# Designing a minibinder for the ferredoxin subunit of biphenyl dioxygenase

The binder covers a surface made of an acidic stretch of strand and turn, neighbouring loops, and a tail bearing an arginine and a tryptophan. That surface belongs to the ferredoxin subunit of the biphenyl dioxygenase system from Pseudomonadota. Every structure and binding effect described here is computed, and none has been measured.

Target sequence: MSDWVDVAAIGDFPAGAVRSVEVDGAQVAVFNVDGTCYAIEDICPHDGGILTGGVVEGDVVVCPRHGARFCIRTGKVLAPPAYEDVVAFPVRIEAGVVQVRDDRWD

Starting binder, 83 residues: MDRRAFLRWAYDYLRDALGGEDYFIREAERLVYSEYIDYREAKFVLTYLMYKFKKRVEGSPDYEYKLALMKWAKRVIKEIVEQ

Structure prediction before any mutation:
């Protein structure tokens, strides 16, 4: 079982906050959407673009390179030019710290 | 094993298993055959492909062997990058 990785103290990660963290072999974008934290792989399947620089519209992130859209809550692809989902990762708050884990290899 | 040789082996294995038209297959090739390998980037791209392979082979008779192989390869690549 992979370790949980600290993202931020919850007091430093309010609604609308975004962080990119390295978790083992993945770069992971962590978002606070209206008080609930979600994590998705921080890479666009189309062209390898970094998602955390993109526009966030509610629970949708827009890849800044070519405009592919992904659901922040689930990783589901919502608009081209990407045609594949990104991985969603588990997030928890433990002792006031937002944490994420790479559960792909369980 | 030589760091470069291991990354190239991992790429060759994944290319043969997954096929060649994915952006990340092409990116992995560019990275592992570069004169000056960006090892951190190669780790991310190869790990992405290794997970894609894991998902493709779920349910196959040899899944547990292939999963163990990918976990081993992931561990070696991490060590290569952290040298």
């Amino acid at each position: 079982m992979s370790d949980w990785v600290d993202v931020a103290a919850i007091g430093d990660f309010p609604a609308g906050a975004v962080r990119s963290v390295e978790v083992d072999g993945a770069q992971v974008a962590v978002f606070n959407v209206d008080g609930t934290c979600y994590a998705i792989e921080d890479i666009c399947p189309h062209d390898g673009g970094i998602l955390t620089g993109g526009v966030v519209e509610g629970d949708v992130v827009v890849c800044p390179r070519h405009g592919a859209r992904f659901c922040i809550r689930t990783g589901k692809v919502l608009a081209p030019p990407a045609y594949e989902d990104v991985v969603a990762f588990p997030v928890r708050i433990e002792a006031g710290v937002v944490q994420v884990r790479d559960d792909r290899w369980d | 094993m030589d760091r470069r040789a291991f990354l190239r082996w991992a790429y060759d294995y994944l290319r043969d298993a997954l096929g060649g038209e994915d952006y990340f297959i092409r990116e992995a090739e560019r990275l592992v055959y570069s004169e000056y390998i960006d090892y951190r980037e190669a780790k991310f791209v190869l790990t992405y492909l290794m997970y894609k392979f894991k998902k493709r082979v779920e349910g196959s008779p040899d899944y547990e062997y292939k999963l163990a192989l990918m976990k081993w390869a992931k561990r070696v690549i991490k060590e290569i990058v952290e040298q």

Each mutant is made from the best design so far, the incumbent, and compared with it. All mutations are in the binder.

## The acidic stretch of the target

What happens with leucine in place of Phe44, arginine in place of Lys52 and leucine in place of Lys54, all on helix 3? The mutant is a poorer predicted binder. Both leucines keep their predecessors' packing, but Arg52 loses the salt bridge to target Glu84, and binder Lys71 stops packing on target Trp105. Those losses may matter, though no single mutation can be blamed.

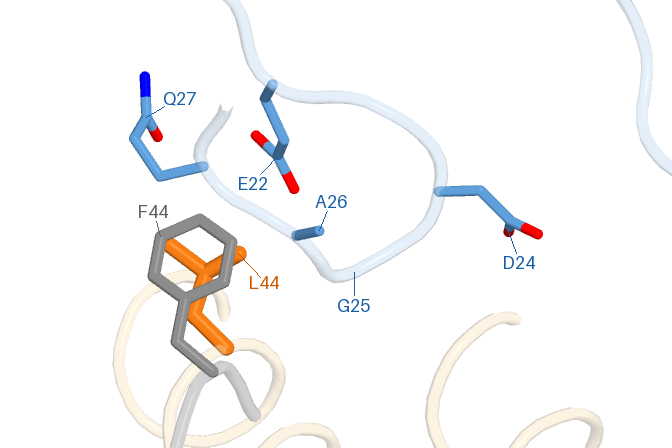
Leucine in place of Phe44 near target Glu22, Gly25 and Ala26, with the old side chain gray, the new one orange and target residues blue. Throughout, dashed lines are the polar contacts of just the one model drawn; the text follows the consensus of the predictions, so the two can differ.

How does glutamine in place of Arg40, on the same helix, fare? Predicted binding is about the same. The salt bridge to target Glu22 becomes a hydrogen bond, suggesting that a neutral polar partner can serve here.

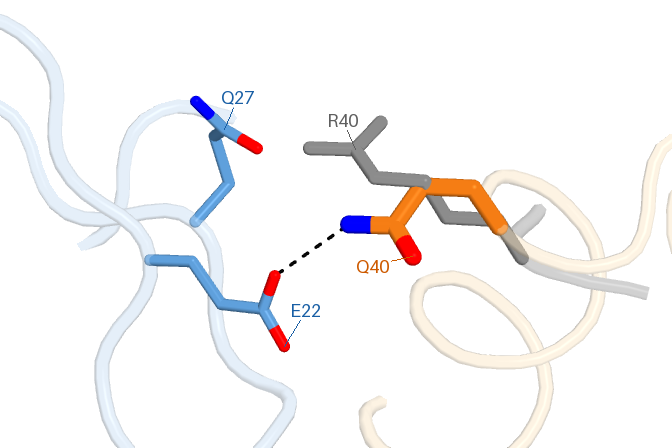
Glutamine in place of Arg40, with target Glu22 and Gln27.

And leucine in place of Lys74, on helix 4? This mutant is neither a better nor a poorer predicted binder. Leucine gives up the salt bridge to target Asp24 but still packs on target Trp105. New packing by binder Leu67 on that tryptophan, and by binder Lys78 on the aspartate, may compensate.

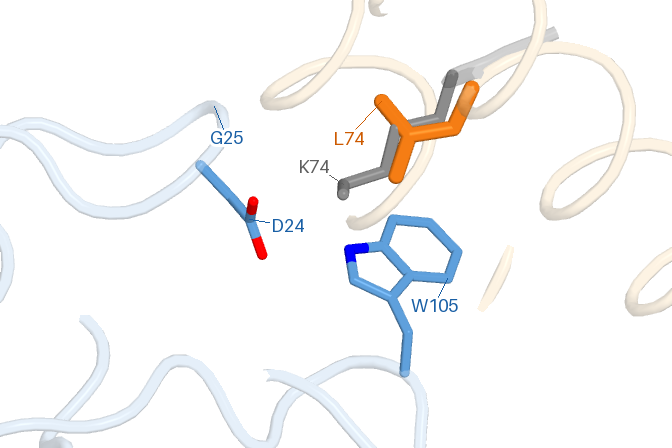
Leucine in place of Lys74, with target Asp24 and Trp105.

What does serine in place of Phe44 do alone? It leaves the prediction essentially unchanged. The ring lay against target Glu22, Gly25 and Ala26, whereas serine only grazes Gly25 and Gln27. Binder Lys43 gains a salt bridge to target Asp24 as binder Lys52 and Lys78 lose theirs. The ring appears dispensable, and the starting design remains the incumbent.

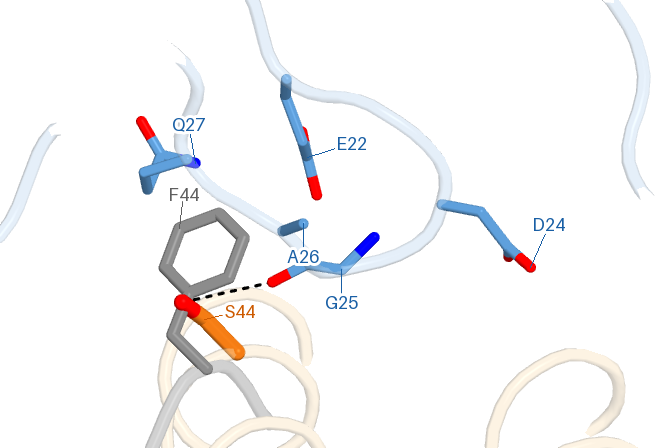
Serine in place of Phe44, with target Glu22, Gly25, Ala26 and Gln27.

## Along helix 3

What comes of tryptophan in place of Lys43? It gives a better predicted binder, which becomes the incumbent. A salt bridge to target Glu22 is traded for packing on target Asp24 and Gly25. Glycine leaves its backbone exposed, which plausibly suits a broad, flat ring. Binder Lys54 and Lys74 also gain hydrogen bonds to the backbone of target Arg104 and Asp24, respectively.

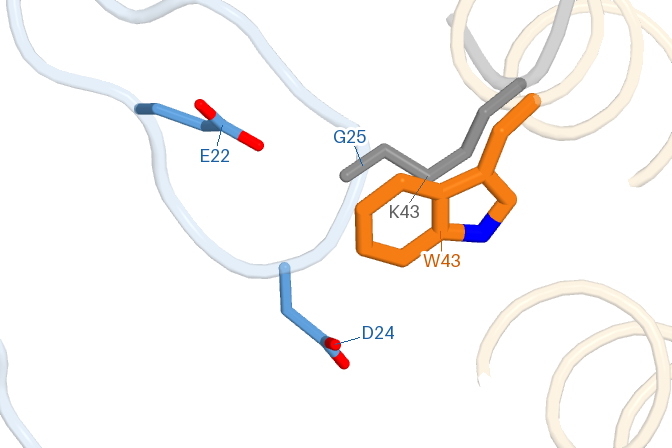
Tryptophan in place of Lys43, with target Glu22, Asp24 and Gly25.

How about histidine in place of Arg40, with tryptophan in place of both Thr47 and Tyr51? The result is a far poorer predicted binder. His40 hydrogen-bonds to target Glu22 where arginine made a salt bridge. Trp47 spreads from target Gly25 onto Asp24, and Trp51 keeps tyrosine's partners, target Val87, Arg104 and Trp105. However, binder Trp43 loses target Asp24, and binder Lys71 loses its hydrogen bond to the target's tail. Crowding is possible, but the mutations cannot be judged separately.

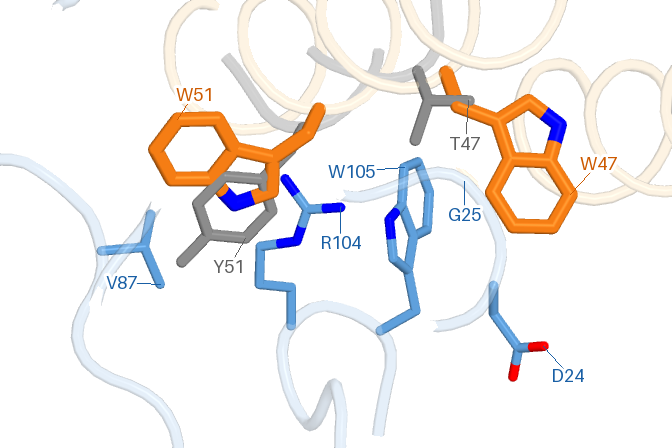
Tryptophan in place of Tyr51 and of Thr47, with target Asp24, Gly25, Val87, Arg104 and Trp105.

Where does isoleucine in place of Phe44 lead? To a better predicted binder, and a new incumbent that also carries Trp43. Isoleucine merely brushes target Gly25, Gln27 and Ile43, giving up the ring's packing, so the contacts do not explain the gain. A smaller side chain may simply sit more comfortably beside the tryptophan.

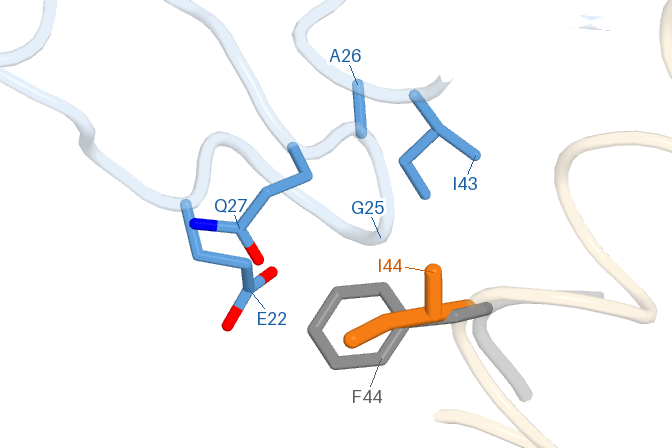
Isoleucine in place of Phe44, with target Glu22, Gly25, Ala26, Gln27 and Ile43.

## Around the target's tail

What is the effect of arginine in place of Lys54? Predicted binding is poorer. Either side chain packs on target Trp105, and no contact change accounts for the difference. Keeping the charge is evidently not enough.

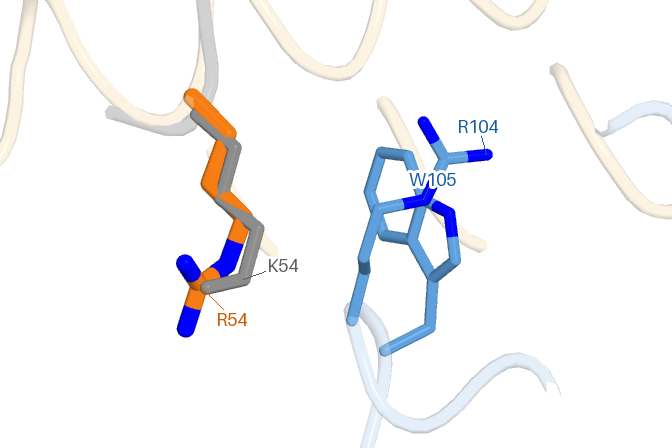
Arginine in place of Lys54, with target Arg104 and Trp105.

What about histidine in place of Lys74? This makes a much poorer predicted binder. Histidine keeps the hydrogen bond to the backbone of target Asp24 and the packing on target Trp105, but packs on the aspartate instead of forming a salt bridge. Since leucine lost that bridge harmlessly in the starting design, charge alone is an incomplete explanation. The ring's shape or the changed surroundings may contribute.

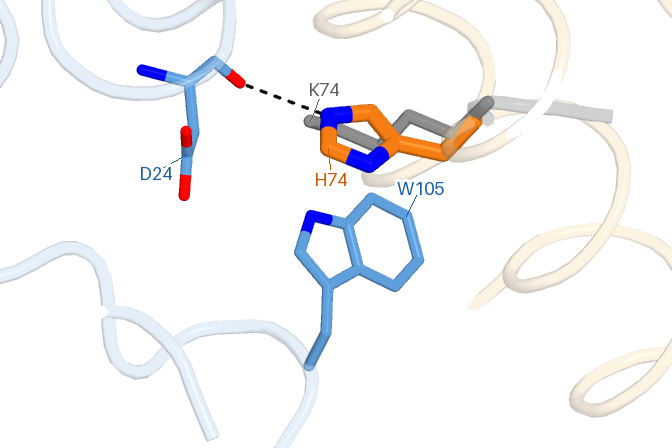
Histidine in place of Lys74, with target Asp24 and Trp105.

How does the design respond to lysine in place of Tyr51? It becomes a poorer predicted binder. Lysine gains a salt bridge to target Glu41 and still packs on target Arg104, but it loses target Val87 and Trp105 and brings its positive charge close to the arginine's. Lost packing and repulsion probably outweigh the new bridge.

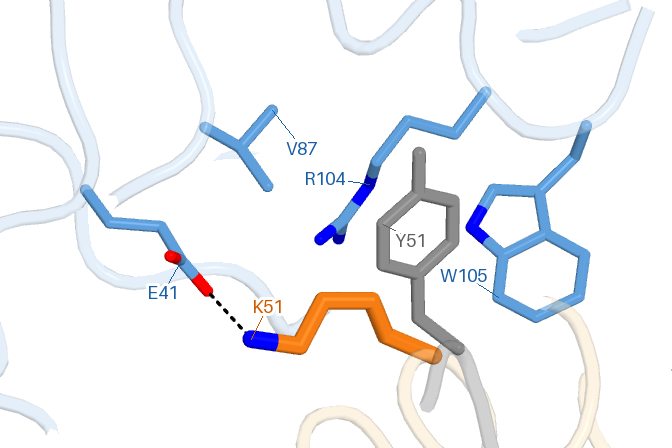
Lysine in place of Tyr51, with target Glu41, Val87, Arg104 and Trp105.

What follows from asparagine in place of Thr47, proline in place of Tyr48 and leucine in place of Met50? Together they make a better predicted binder, and all are carried forward. Asn47 keeps threonine's packing on target Gly25 and adds hydrogen bonds to target Arg104 and the backbone of Asp24, linking the tail and the turn. Pro48 hardly reaches target Glu41, on which tyrosine packed, while Leu50 stays on target Trp105. Binder Tyr23 also gains a backbone hydrogen bond with target Pro45. The asparagine is an appealing explanation, but the credit belongs to the set.

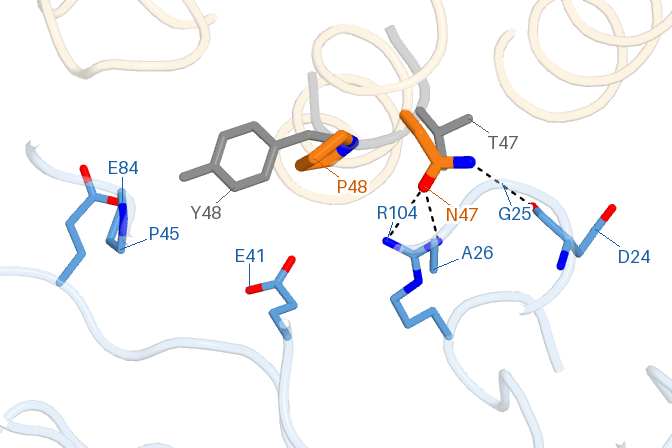
Asparagine in place of Thr47 and proline in place of Tyr48, with target Asp24, Gly25, Glu41 and Arg104.

Does valine in place of Met70, on helix 4, make a difference? The predicted binding barely moves. Valine still packs on target Trp105, although binder Leu67 no longer does. This edge of the pocket seems to tolerate a shorter hydrophobic side chain.

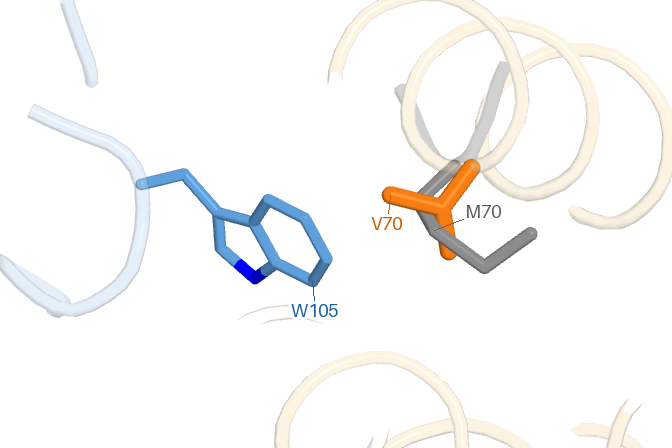
Valine in place of Met70, with target Trp105.

## Helices 4 and 2

What does leucine in place of Lys78 bring? A far poorer predicted binder. The salt bridge to target Asp24 disappears, and leucine finds no lasting contact. Binder Asn47 also lets go of target Asp24 and Gly25, gaining a hydrogen bond to Trp105, and binder Ile44 leaves target Gln27. In this design the lysine may hold the whole turn in position.

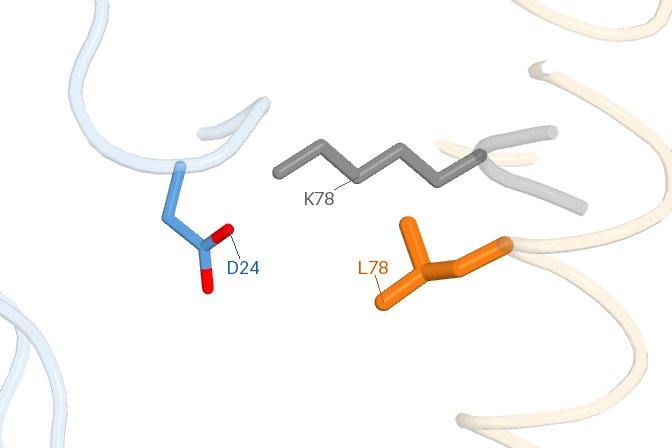
Leucine in place of Lys78, with target Asp24.

What happens on helix 2 with alanine in place of Arg26? The mutant is about as good a predicted binder as the incumbent. Arginine's hydrogen bond to the backbone of target His46 is lost, as is that of binder Lys54 to target Arg104, at little apparent cost.

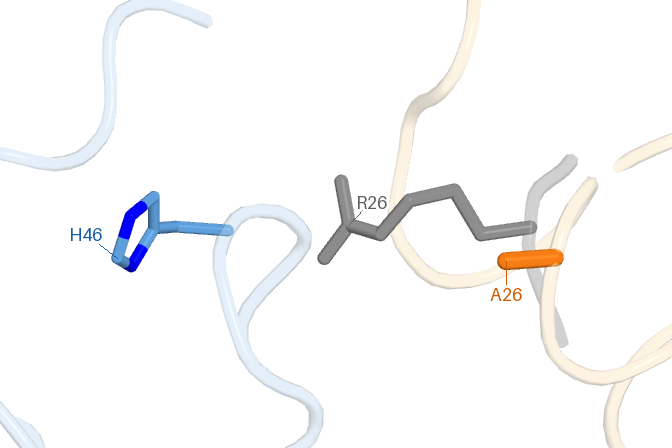
Alanine in place of Arg26, with target His46.

And with threonine in place of Arg26? Again the prediction is comparable. Threonine also makes no steady contact with the target, supporting the inference that the bond to target His46 is optional.

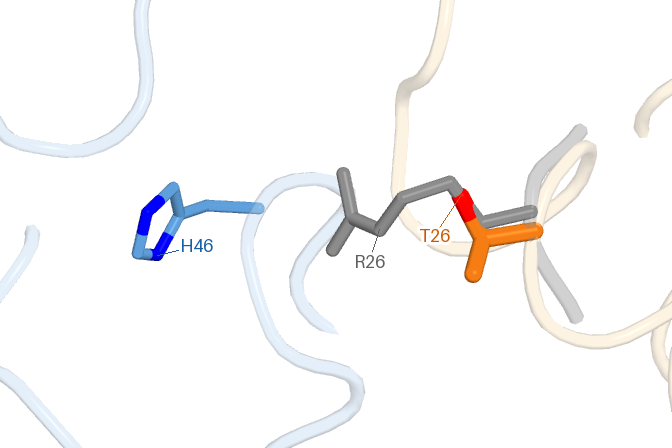
Threonine in place of Arg26, with target His46.

How does valine in place of Lys74 compare? It yields a poorer predicted binder. Like leucine earlier, it keeps target Trp105 and loses the salt bridge to target Asp24. Here, though, binder Asn47 also loses its hold on target Asp24, Gly25 and Arg104, and new hydrogen bonds elsewhere apparently fail to compensate. Valine's shorter reach or the altered neighbours could explain the difference from leucine.

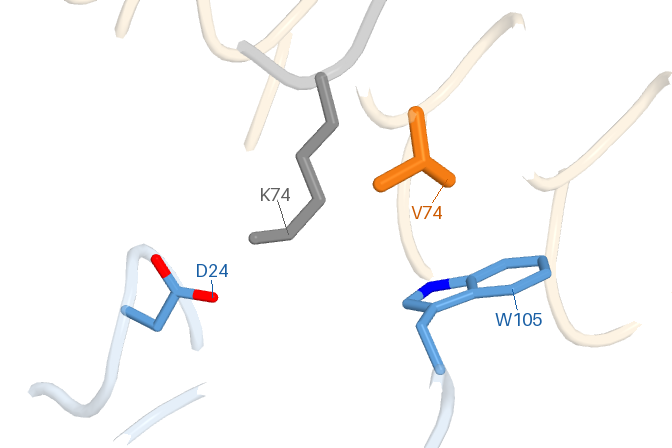
Valine in place of Lys74, with target Asp24 and Trp105.

What if the binder has aspartate in place of Tyr51, valine in place of Lys71 and histidine in place of Lys74? It is a much poorer predicted binder. The mutant cannot be placed reliably on the target, so its contacts are unknown. All the replaced residues packed on the target's tail, and His74 was already costly alone, but each mutation's share is uncertain.

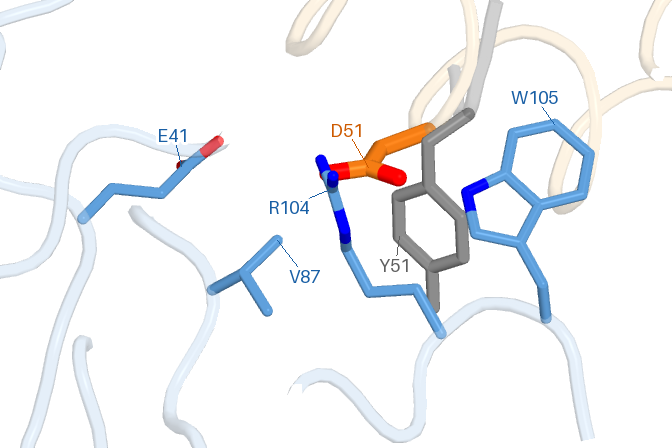
Aspartate in place of Tyr51, laid onto the incumbent's pose, with target Glu41, Val87, Arg104 and Trp105.

What is the outcome with aspartate in place of Lys74? Predicted binding is far poorer. Both the salt bridge to target Asp24 and the packing on target Trp105 vanish, and binder Asn47 and Lys54 lose hydrogen bonds to the target's backbone. A short acidic side chain is probably repelled by the aspartate and ill suited to the ring.

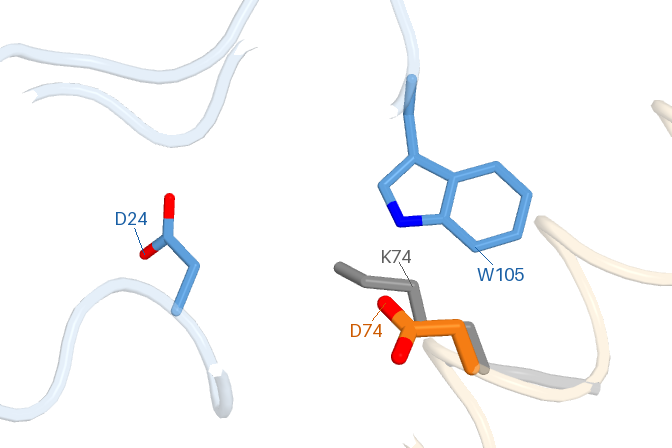
Aspartate in place of Lys74, with target Asp24 and Trp105.

## What this surface asks of a binder

The best design carries Trp43, Ile44, Asn47, Pro48 and Leu50. It is a far better predicted binder than the start, and its interface is modelled with confidence.

Final sequence: MDRRAFLRWAYDYLRDALGGEDYFIREAERLVYSEYIDYREAWIVLNPLLYKFKKRVEGSPDYEYKLALMKWAKRVIKEIVEQ

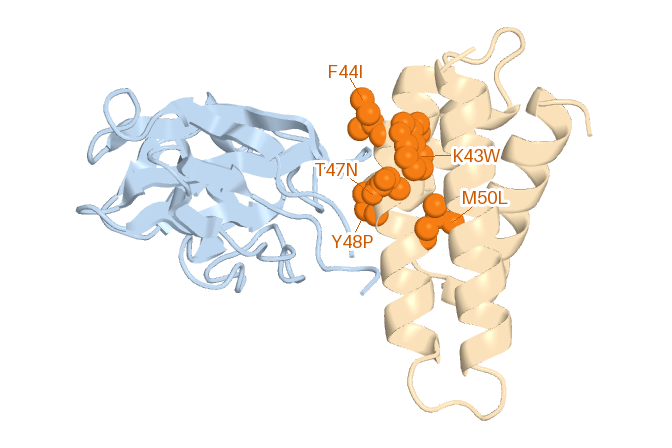
The final complex, with the target pale blue, the binder pale orange and side chains that differ from the start as orange spheres.

At the target's Asp24–Gly25 turn, the predictions favor tryptophan at binder position 43, isoleucine over phenylalanine at 44, and lysines at 74 and 78 facing the aspartate. They favor Asn47, which bridges the turn and target Arg104, though only as tested together with Pro48 and Leu50.

At the tail, they favor binder Tyr51 against target Val87 and Arg104. Target Trp105 is surrounded by hydrophobic side chains at binder positions 50, 67 and 70 and by the long stems of lysines at 54, 71 and 74. Binder Tyr23 and Phe24 cover the loop around target Pro45 but are untested, while binder positions 26, 40 and 70 tolerate the single changes tried.

The predictions argue against histidine, valine or aspartate at binder position 74, leucine at 78, lysine at 51, arginine at 54, and the combination of His40 with tryptophans at 47 and 51.